# Editing an antibody against a DUF4286 protein

The target is a DUF4286 domain-containing protein from an unclassified member of the Bacteroidota; the sequence shown may be just one domain of it.

Target sequence: MYIYNVTIKIDKSIEEEWLKWMNTEHIQEVIGTGLFHDYSFMELLEPQDEDGRTFVVQYYTNSLDKYNEYSTQHAMALRDKGIEKFGQQFVAFRTLLKKHI

The binder is an antibody Fv, with each chain numbered sequentially and not by an antibody convention.

Starting design: VH: DVQLQESGPSLVKPSQTLSLTCSVTGDSIRHQGWSWIRKFPGNRLEYMGYVAHNGNAYYNPSLKSRISITRDTSKNQYYLDLNSVTTEDTATYYCANYLLAYWGQGTLVTVSA VL: DIVLTQSPATLSVTPGNSVSLSCRASQSVSRSLHWYQQKSHESPRLLIKYASILQSGIPSRFRGRGRGTRFRLSINSVETEDFGMYFCQQDFKSPRTFGGGTKLEIK

In silico complex, binder last:
């Protein structure tokens, strides 16, 4: 199983709007590609950061080909949408994980 | 391969509820969101709304008081209910996945007295 | 709502010639603009996602470009199977909206 892992730090000024957008729009768009069969959405509680909150969203797939399709066909446009909506008020770090156990 | 097929009545009287079924094969409807779209005479397309992978529904504000989109995961089907129809609701109705990559063949629904 | 304006409404072309169809958005939709073909008595067929990404099974004579508010669909050397309606669609902002369409017909 492969996990597309996105770690996001957001400014306090966008917390309410960004969380609403994540829960009602963005996650649905990623899942709506049909390329991931489930997700987890979590908050990083330690270390604490006074300047913002850090979240992790993980999307699960059993197919590296499906991840590659997401990366080549969808990722840029969905990332650009987030940047256009929230600008520099968030930063994201993206990793692809293979589950060993 | 995902395939979608609409079913339901082709004729509905004004003031009644238009009810359609979309049957999905080739994947579980739990895995993504599913949409309803209609095409009016004169080739105008309108996005009506969708049911998300978690079962929550979201509607075009122009239809919000009249529309309901629901699903039954055990039957792998999702549904459109449009209340209080008028002749202006005459259209070809399509089901499609959330990103509008897979469409049913469409069903013409005529609203007439 | 975001209004998508397609032009021209009708485009007459002799097979073998090239055409370009326009879609203008009332406000920026970034790259979230998609192109569909619909032939008579058929459902819409997705041609291009995200302004420029050609979908599997779509001939390479189709090309999309644009970002923001102005988008074009080009068809090099139109073939007889290309005649029909063409729609743009945005999903940048709810509700999702479609353009009014361009009819591509034989000259």
């Amino acid at each position: 199983m492969y996990i597309y892992n996105v770690t996001i730090k957001i400014d306090k000024s966008i917390e309410e709007e960004w969380l609403k957008w994540m829960n009602t729009e963005h996650i649905q768009e990623v899942i709506g590609t049909g390329l991931f069969h489930d997700y987890s959405f979590m908050e990083l509680l330690e270390p604490q950061d006074e300047d913002g909150r850090t979240f992790v969203v993980q999307y699960y797939t059993n197919s590296l080909d499906k991840y590659n399709e997401y990366s080549t066909q969808h990722a840029m446009a969905l990332r650009d949408k987030g940047i256009e909506k929230f600008g520099q008020q968030f930063v994201a770090f993206r990793t692809l994980l293979k589950k060993h156990i | 391969d995902v395939q979608l097929q609409e079913s339901g009545p082709s004729l509905v009287k004004p003031s009644q509820t238009l009810s359609l079924t979309c049957s999905v094969t080739g994947d579980s409807i739990r895995h993504q969101g599913w949409s309803w779209i209609r095409k009016f005479p004169g080739n105008r397309l309108e996005y009506m709304g969708y049911v998300a992978h978690n079962g929550n529904a979201y509607y075009n504000p122009s239809l919000k008081s009249r529309i309901s989109i629901t699903r039954d995961t055990s039957k792998n089907q999702y549904y459109l209910d449009l209340n209080s129809v008028t002749t202006e609701d005459t259209a070809t109705y399509y089901c499609a996945n959330y990103l509008l990559a897979y469409w049913g063949q469409g069903t013409l629904v005529t609203v007439s007295a | 709502d975001i209004v998508l304006t397609q032009s021209p409404a009708t485009l007459s072309v002799t097979p073998g010639n090239s055409v370009s169809l326009s879609c203008r958005a009332s406000q920026s939709v970034s790259r979230s603009l998609h192109w569909y073909q619909q032939k008579s008595h058929e459902s819409p067929r997705l041609l291009i996602k995200y302004a420029s990404i050609l979908q599997s099974g779509i001939p390479s004579r189709f090309r999309g470009r644009g970002r923001g508010t102005r988008f074009r669909l080009s068809i090099n050397s139109v073939e007889t199977e290309d005649f029909g309606m063409y729609f743009c669609q945005q999903d940048f902002k709810s509700p999702r909206t479609f353009g009014g369409g361009t009819k591509l017909e034989i000259k």

The site lies mainly on two helical stretches of the target, N23 to T33 and T72 to E84, with nearby loop and strand residues. At the start, the heavy chain faces the first stretch and the light chain the second. Every structure and outcome here is computed, and none is measured. Each mutant is made from, and compared with, the best design so far, called the incumbent.

## 1. Light-chain S94R

Light-chain S94, in CDR-L3, has no lasting contact with the target. What happens when it becomes arginine?

Prediction: Predicted affinity increases, and this mutant becomes the incumbent. R94 packs against target E25, forms a salt bridge with it, and hydrogen-bonds to the backbone of target T24. Light-chain S30 also gains a hydrogen bond to target D80. The long, positive side chain probably reaches an acidic partner that serine cannot.

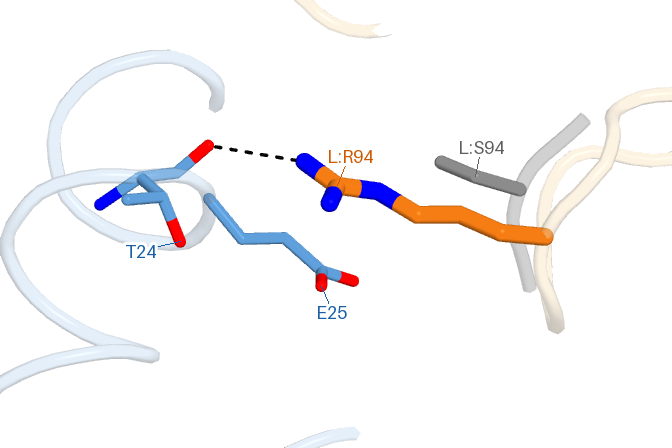
Light-chain S94R beside target T24 and E25, with the old side chain gray, the new one orange and target residues blue. Throughout, dashed lines are the polar contacts of just the one model drawn; some don't hold up in repeat predictions, and the text doesn't count them.

## 2. Heavy-chain Y50G/light-chain Y50R

Heavy-chain Y50, in CDR-H2, hydrogen-bonds to the backbone of target T24. Light-chain Y50, in CDR-L2, packs against target Q73, H74 and A77 and hydrogen-bonds to H74. How do glycine and arginine compare?

Prediction: The pair is computed to be strongly unfavorable. G50 has no steady contact, while R50 keeps the bond to H74 but packs only against A77. Lost aromatic packing and a more flexible heavy chain are plausible causes, though the edits cannot be separated.

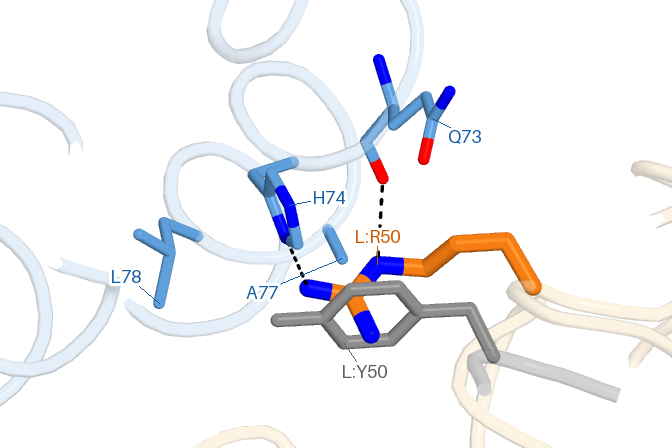
Light-chain Y50R with target Q73, H74, A77 and L78.

## 3. Heavy-chain N56Q

Heavy-chain N56, in CDR-H2, makes no consistent target contact. What does lengthening it to glutamine do?

Prediction: By the model, this mutant is more likely to bind, and it takes over as incumbent. Q56 hydrogen-bonds to target Q28. The extra methylene seems to bring the same amide group within reach.

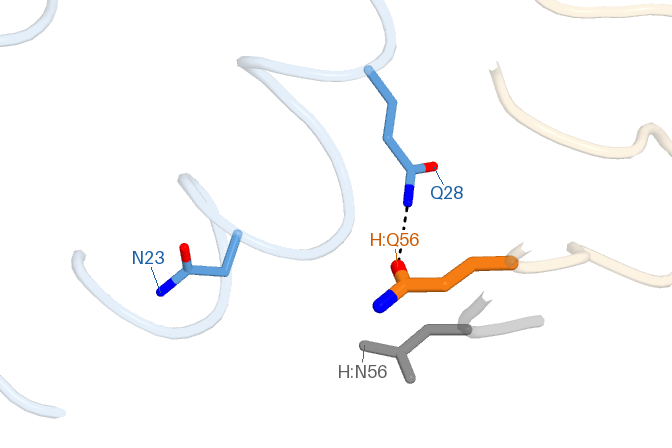
Heavy-chain N56Q with target N23 and Q28.

## 4. Heavy-chain N54S/light-chain S30Q

Heavy-chain N54, in CDR-H2, only grazes target Q28, and light-chain S30, in CDR-L1, hydrogen-bonds to target D80. What follows from shortening the first and lengthening the second?

Prediction: Predicted affinity decreases sharply. S54 loses touch with the target. Q30 packs against D80 but hydrogen-bonds to target E84 instead. That switch of partner may be costly, although either edit could be responsible.

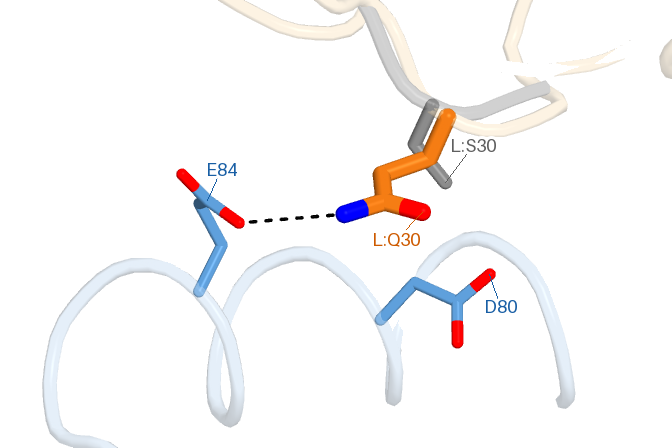
Light-chain S30Q with target D80 and E84.

## 5. Heavy-chain Y50F/light-chain R94A

In the incumbent, heavy-chain Y50 packs against target Q28 and hydrogen-bonds to it. Light-chain R94 lies against target E25 and bonds to the T24 backbone. What is the effect of phenylalanine and alanine here?

Prediction: The model makes this mutant far less likely to bind. Neither new residue holds a contact, and heavy-chain Q56 loses its bond to Q28. Light-chain S30 switches from target D80 to E84, and light-chain D91 sits near the like charge of target E29. Removing the polar groups together appears to unsettle the wider interface.

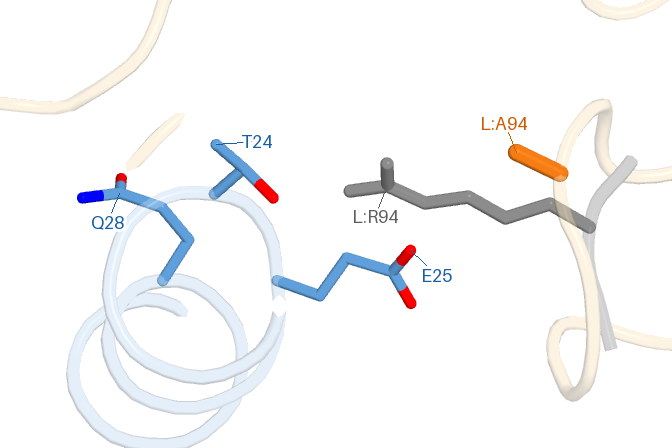
Light-chain R94A with target T24, E25 and Q28.

## 6. Heavy-chain Q32M/H53F

Heavy-chain Q32, in CDR-H1, rests on target G32 and G34. Heavy-chain H53, in CDR-H2, packs against target Q28, I31 and Y39. How do more hydrophobic side chains fare?

Prediction: These edits are computed to be unfavorable. M32 retains only G34, while F53 has the same neighbors as histidine. The lost G32 contact or the changed ring could each contribute.

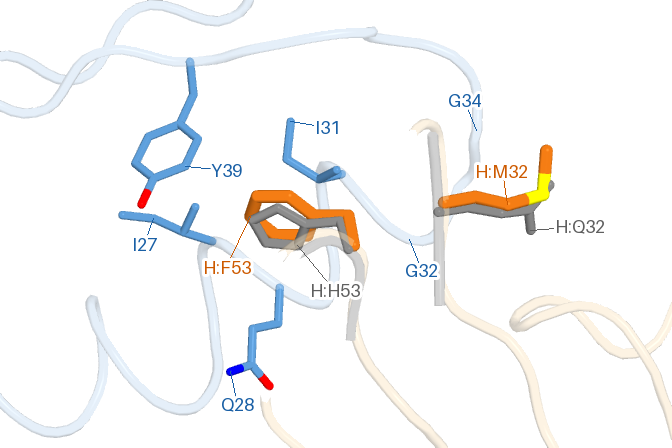
Heavy-chain Q32M/H53F with target I27, Q28, I31, G32, G34 and Y39.

## 7. Light-chain D91E

Light-chain D91, in CDR-L3, hydrogen-bonds through its backbone to target K81. Does a longer acid make a difference?

Prediction: Predicted affinity is essentially unchanged, so the incumbent stays. E91 makes the same bond, which presumably depends little on side-chain length.

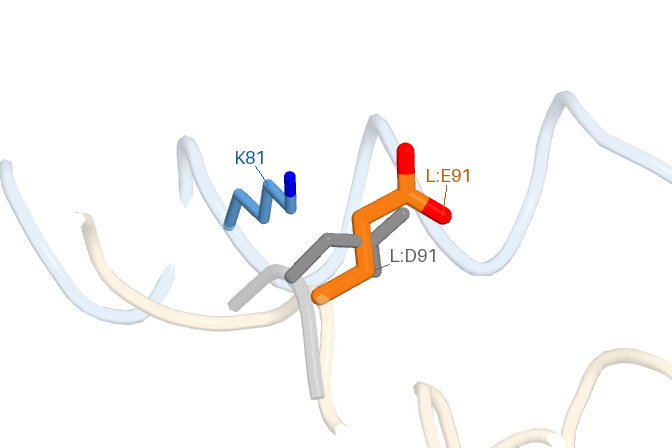
Light-chain D91E with target K81.

## 8. Heavy-chain H53Y

Heavy-chain H53 sits against target Q28, I31 and Y39. What does tyrosine do in its place?

Prediction: Predicted affinity decreases. Y53 keeps those neighbors and adds a hydrogen bond to Y39, so the contacts do not explain the loss. Together with the phenylalanine mutant, this suggests that histidine's smaller ring may fit better.

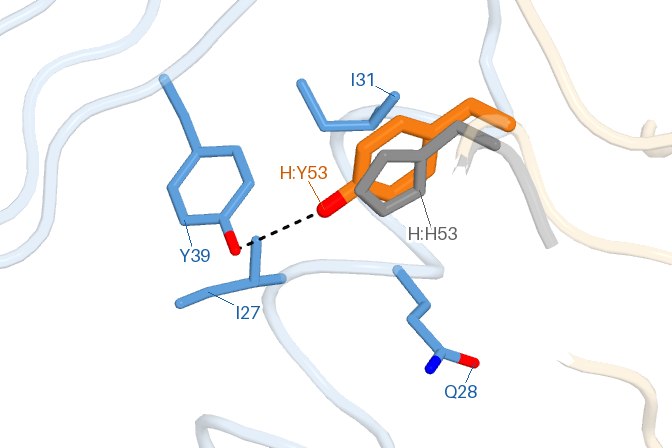
Heavy-chain H53Y with target I27, Q28, I31 and Y39.

## 9. Heavy-chain N54T

Heavy-chain N54 brushes target Q28. How does threonine compare?

Prediction: This mutant is less likely to bind, by the model. T54, like serine earlier, makes no steady contact. Losing so faint a contact explains little; asparagine may instead support the shape of CDR-H2.

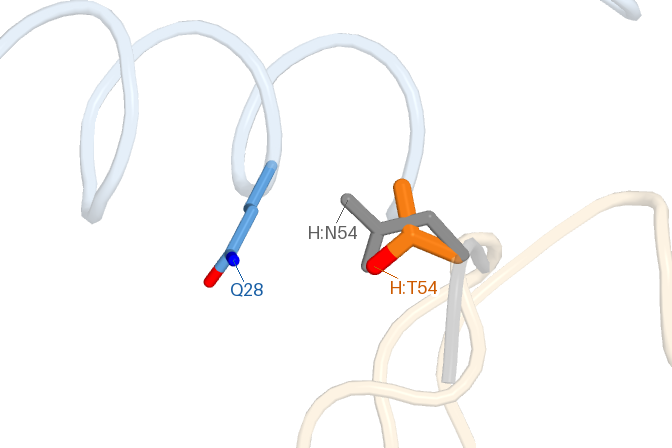
Heavy-chain N54T with target Q28.

## 10. Light-chain Y50F

Light-chain Y50 lies against target Q73, H74 and A77 and hydrogen-bonds to H74. What happens without its hydroxyl?

Prediction: A large decrease in affinity is predicted. F50 keeps the packing but cannot make the hydrogen bond, which points to the hydroxyl as important. Arginine kept that bond in mutant 2, but it lacked the ring and came with another edit.

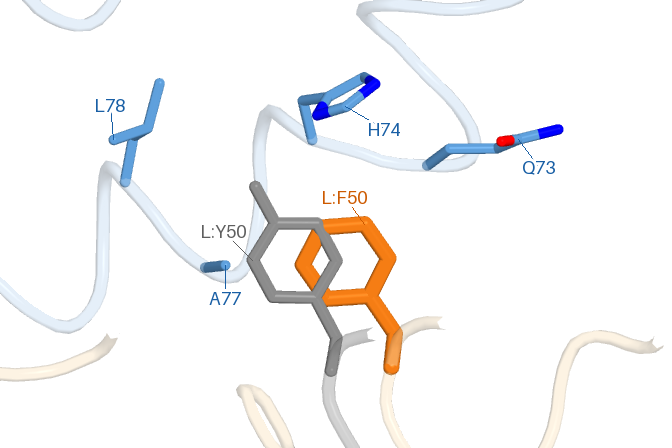
Light-chain Y50F with target Q73, H74, A77 and L78.

## 11. Light-chain D91S/F92W

In CDR-L3, light-chain D91 bonds through its backbone to target K81, and F92 packs against target D80, K81 and E84. What comes of a neutral serine beside a larger ring?

Prediction: The combination is computed to be favorable and becomes the incumbent. S91 and W92 keep the same partners. Heavy-chain H53 now also packs against target I27, and light-chain framework K49 packs against and hydrogen-bonds to target Q73. Tryptophan may cover the helix more fully, and serine may relieve repulsion from target E29, but neither edit can be credited alone.

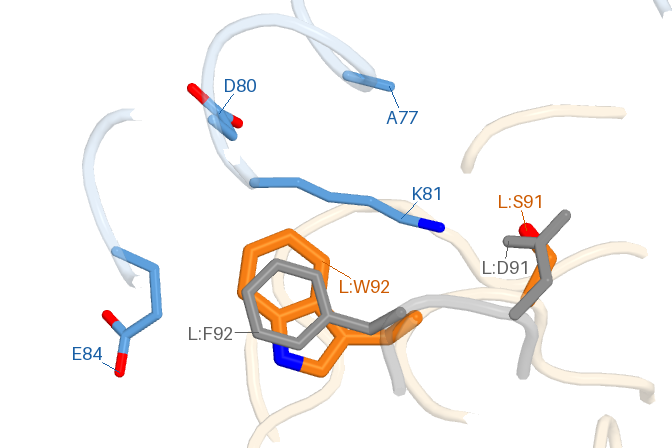
Light-chain D91S/F92W with target A77, D80, K81 and E84.

## 12. Heavy-chain R30E

Heavy-chain R30, in CDR-H1, has no persistent target contact. Does reversing its charge matter?

Prediction: The model finds binding about equally likely, and the incumbent is retained. E30 also makes no steady contact, so the position is probably too distant for its charge to count.

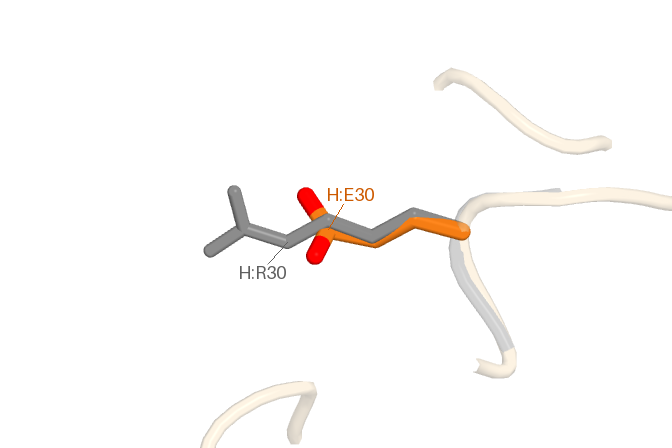
Heavy-chain R30E, with no target residue close enough to be drawn.

## 13. Light-chain S30N

Light-chain S30 hydrogen-bonds to target D80. How does asparagine behave here?

Prediction: The edit is computed to be unfavorable. N30 packs against D80 without bonding to it. Light-chain R31 loses its contact with target A77, while heavy-chain Y50 gains packing on target Q28. Since glutamine also gave up the D80 bond, a short hydroxyl side chain seems best placed to make it.

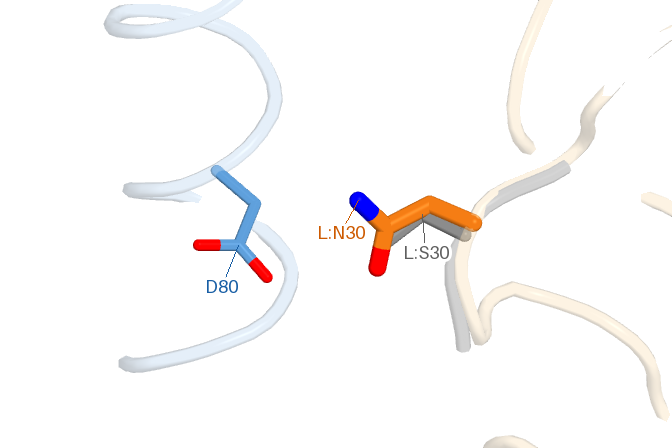
Light-chain S30N with target D80.

## 14. Heavy-chain Y50N/light-chain R31F

Heavy-chain Y50 hydrogen-bonds to target Q28. Light-chain R31, in CDR-L1, packs against target M76 and A77 and forms a salt bridge with D80. What do asparagine and phenylalanine bring?

Prediction: Predicted affinity decreases steeply. N50 scarcely reaches Q28, F31 contacts only M76, and light-chain R94 loses its salt bridge with target E25. Weaker polar anchoring on both helical stretches is a likely cause, though each edit's share is unknown.

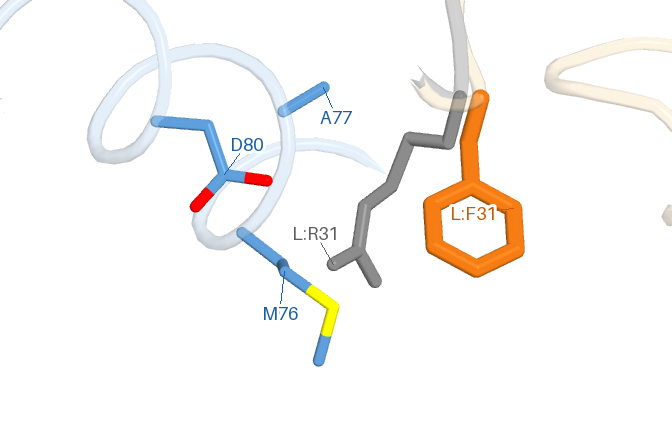
Light-chain R31F with target M76, A77 and D80.

## 15. Heavy-chain L99S

Heavy-chain L99, in CDR-H3, packs against target T33 and H74. What if it becomes small and polar?

Prediction: Binding becomes less likely in the model. S99 makes only a glancing contact with target G32. Light-chain K49 lets go of target Q73, and light-chain R94 loses its salt bridge with E25. Leucine probably fills the space between the helical stretches and steadies the binder.

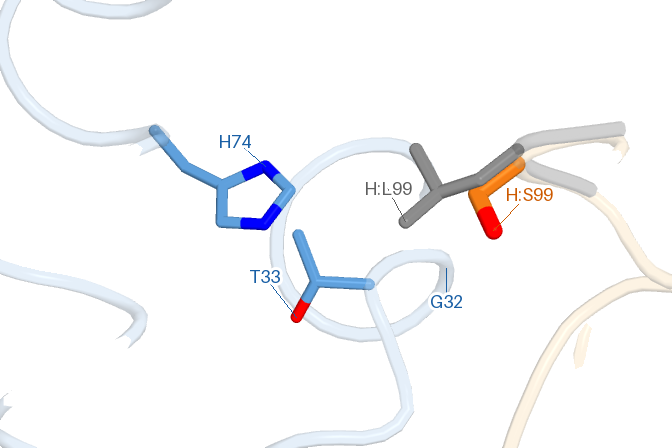
Heavy-chain L99S with target G32, T33 and H74.

## 16. Heavy-chain A52N

Heavy-chain A52, in CDR-H2, packs against target Q28. What does an amide do there?

Prediction: Affinity is predicted to decrease. N52 still meets Q28, and heavy-chain Y50 and L99 gain packing on target Q28 and G32, respectively. However, heavy-chain Q56 loses its bond to Q28, and H53 no longer touches target I27. The larger side chain may crowd its neighbors.

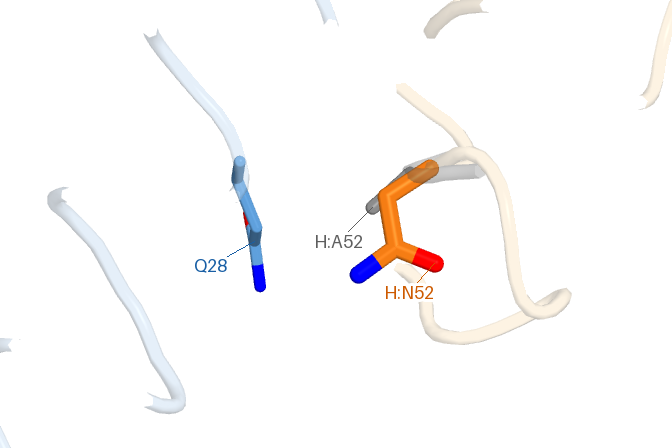
Heavy-chain A52N with target Q28.

## The best design

Mutant 11 is the best overall, carrying heavy-chain N56Q and light-chain D91S/F92W/S94R. The model rates it far more likely to bind than the starting design and is confident in its interface.

Final design: VH: DVQLQESGPSLVKPSQTLSLTCSVTGDSIRHQGWSWIRKFPGNRLEYMGYVAHNGQAYYNPSLKSRISITRDTSKNQYYLDLNSVTTEDTATYYCANYLLAYWGQGTLVTVSA VL: DIVLTQSPATLSVTPGNSVSLSCRASQSVSRSLHWYQQKSHESPRLLIKYASILQSGIPSRFRGRGRGTRFRLSINSVETEDFGMYFCQQSWKRPRTFGGGTKLEIK

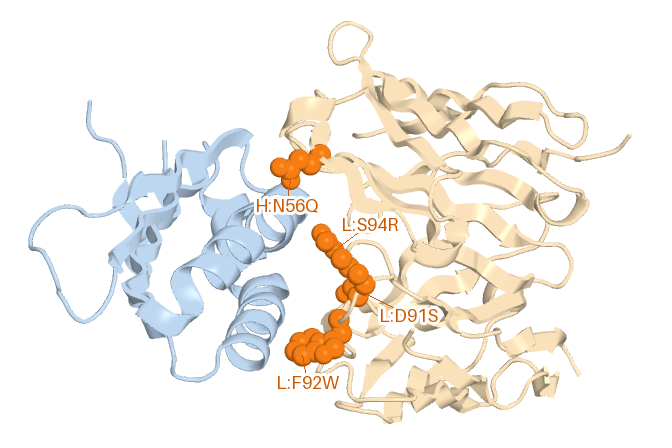
The whole final complex, with the target pale blue, the binder pale orange and side chains that differ from the start as orange spheres.

## What this target wants from a binder

Around target Q28, the predictions favor hydrogen-bonding side chains with enough reach, heavy-chain Y50 and Q56, alongside a small A52, N54 and the compact ring of H53. Every replacement of heavy-chain Y50 came with another edit, so its case is less certain. Between the helical stretches, they favor hydrophobic bulk at heavy-chain L99.

On the light chain, they favor arginine at 94 for target E25, tyrosine at 50 for target H74, and serine at 30 for target D80. Light-chain R31 and framework R67 also pair with D80, though R31 was never edited alone and R67 is untested. Light-chain S91 and W92 are favored together near target K81.

The predictions argue against removing the light-chain Y50 hydroxyl, putting amides at light-chain 30, enlarging heavy-chain 52 or 53, replacing heavy-chain N54 with threonine, or shrinking heavy-chain L99. They show little preference between the acids at light-chain 91 or the charges at heavy-chain 30.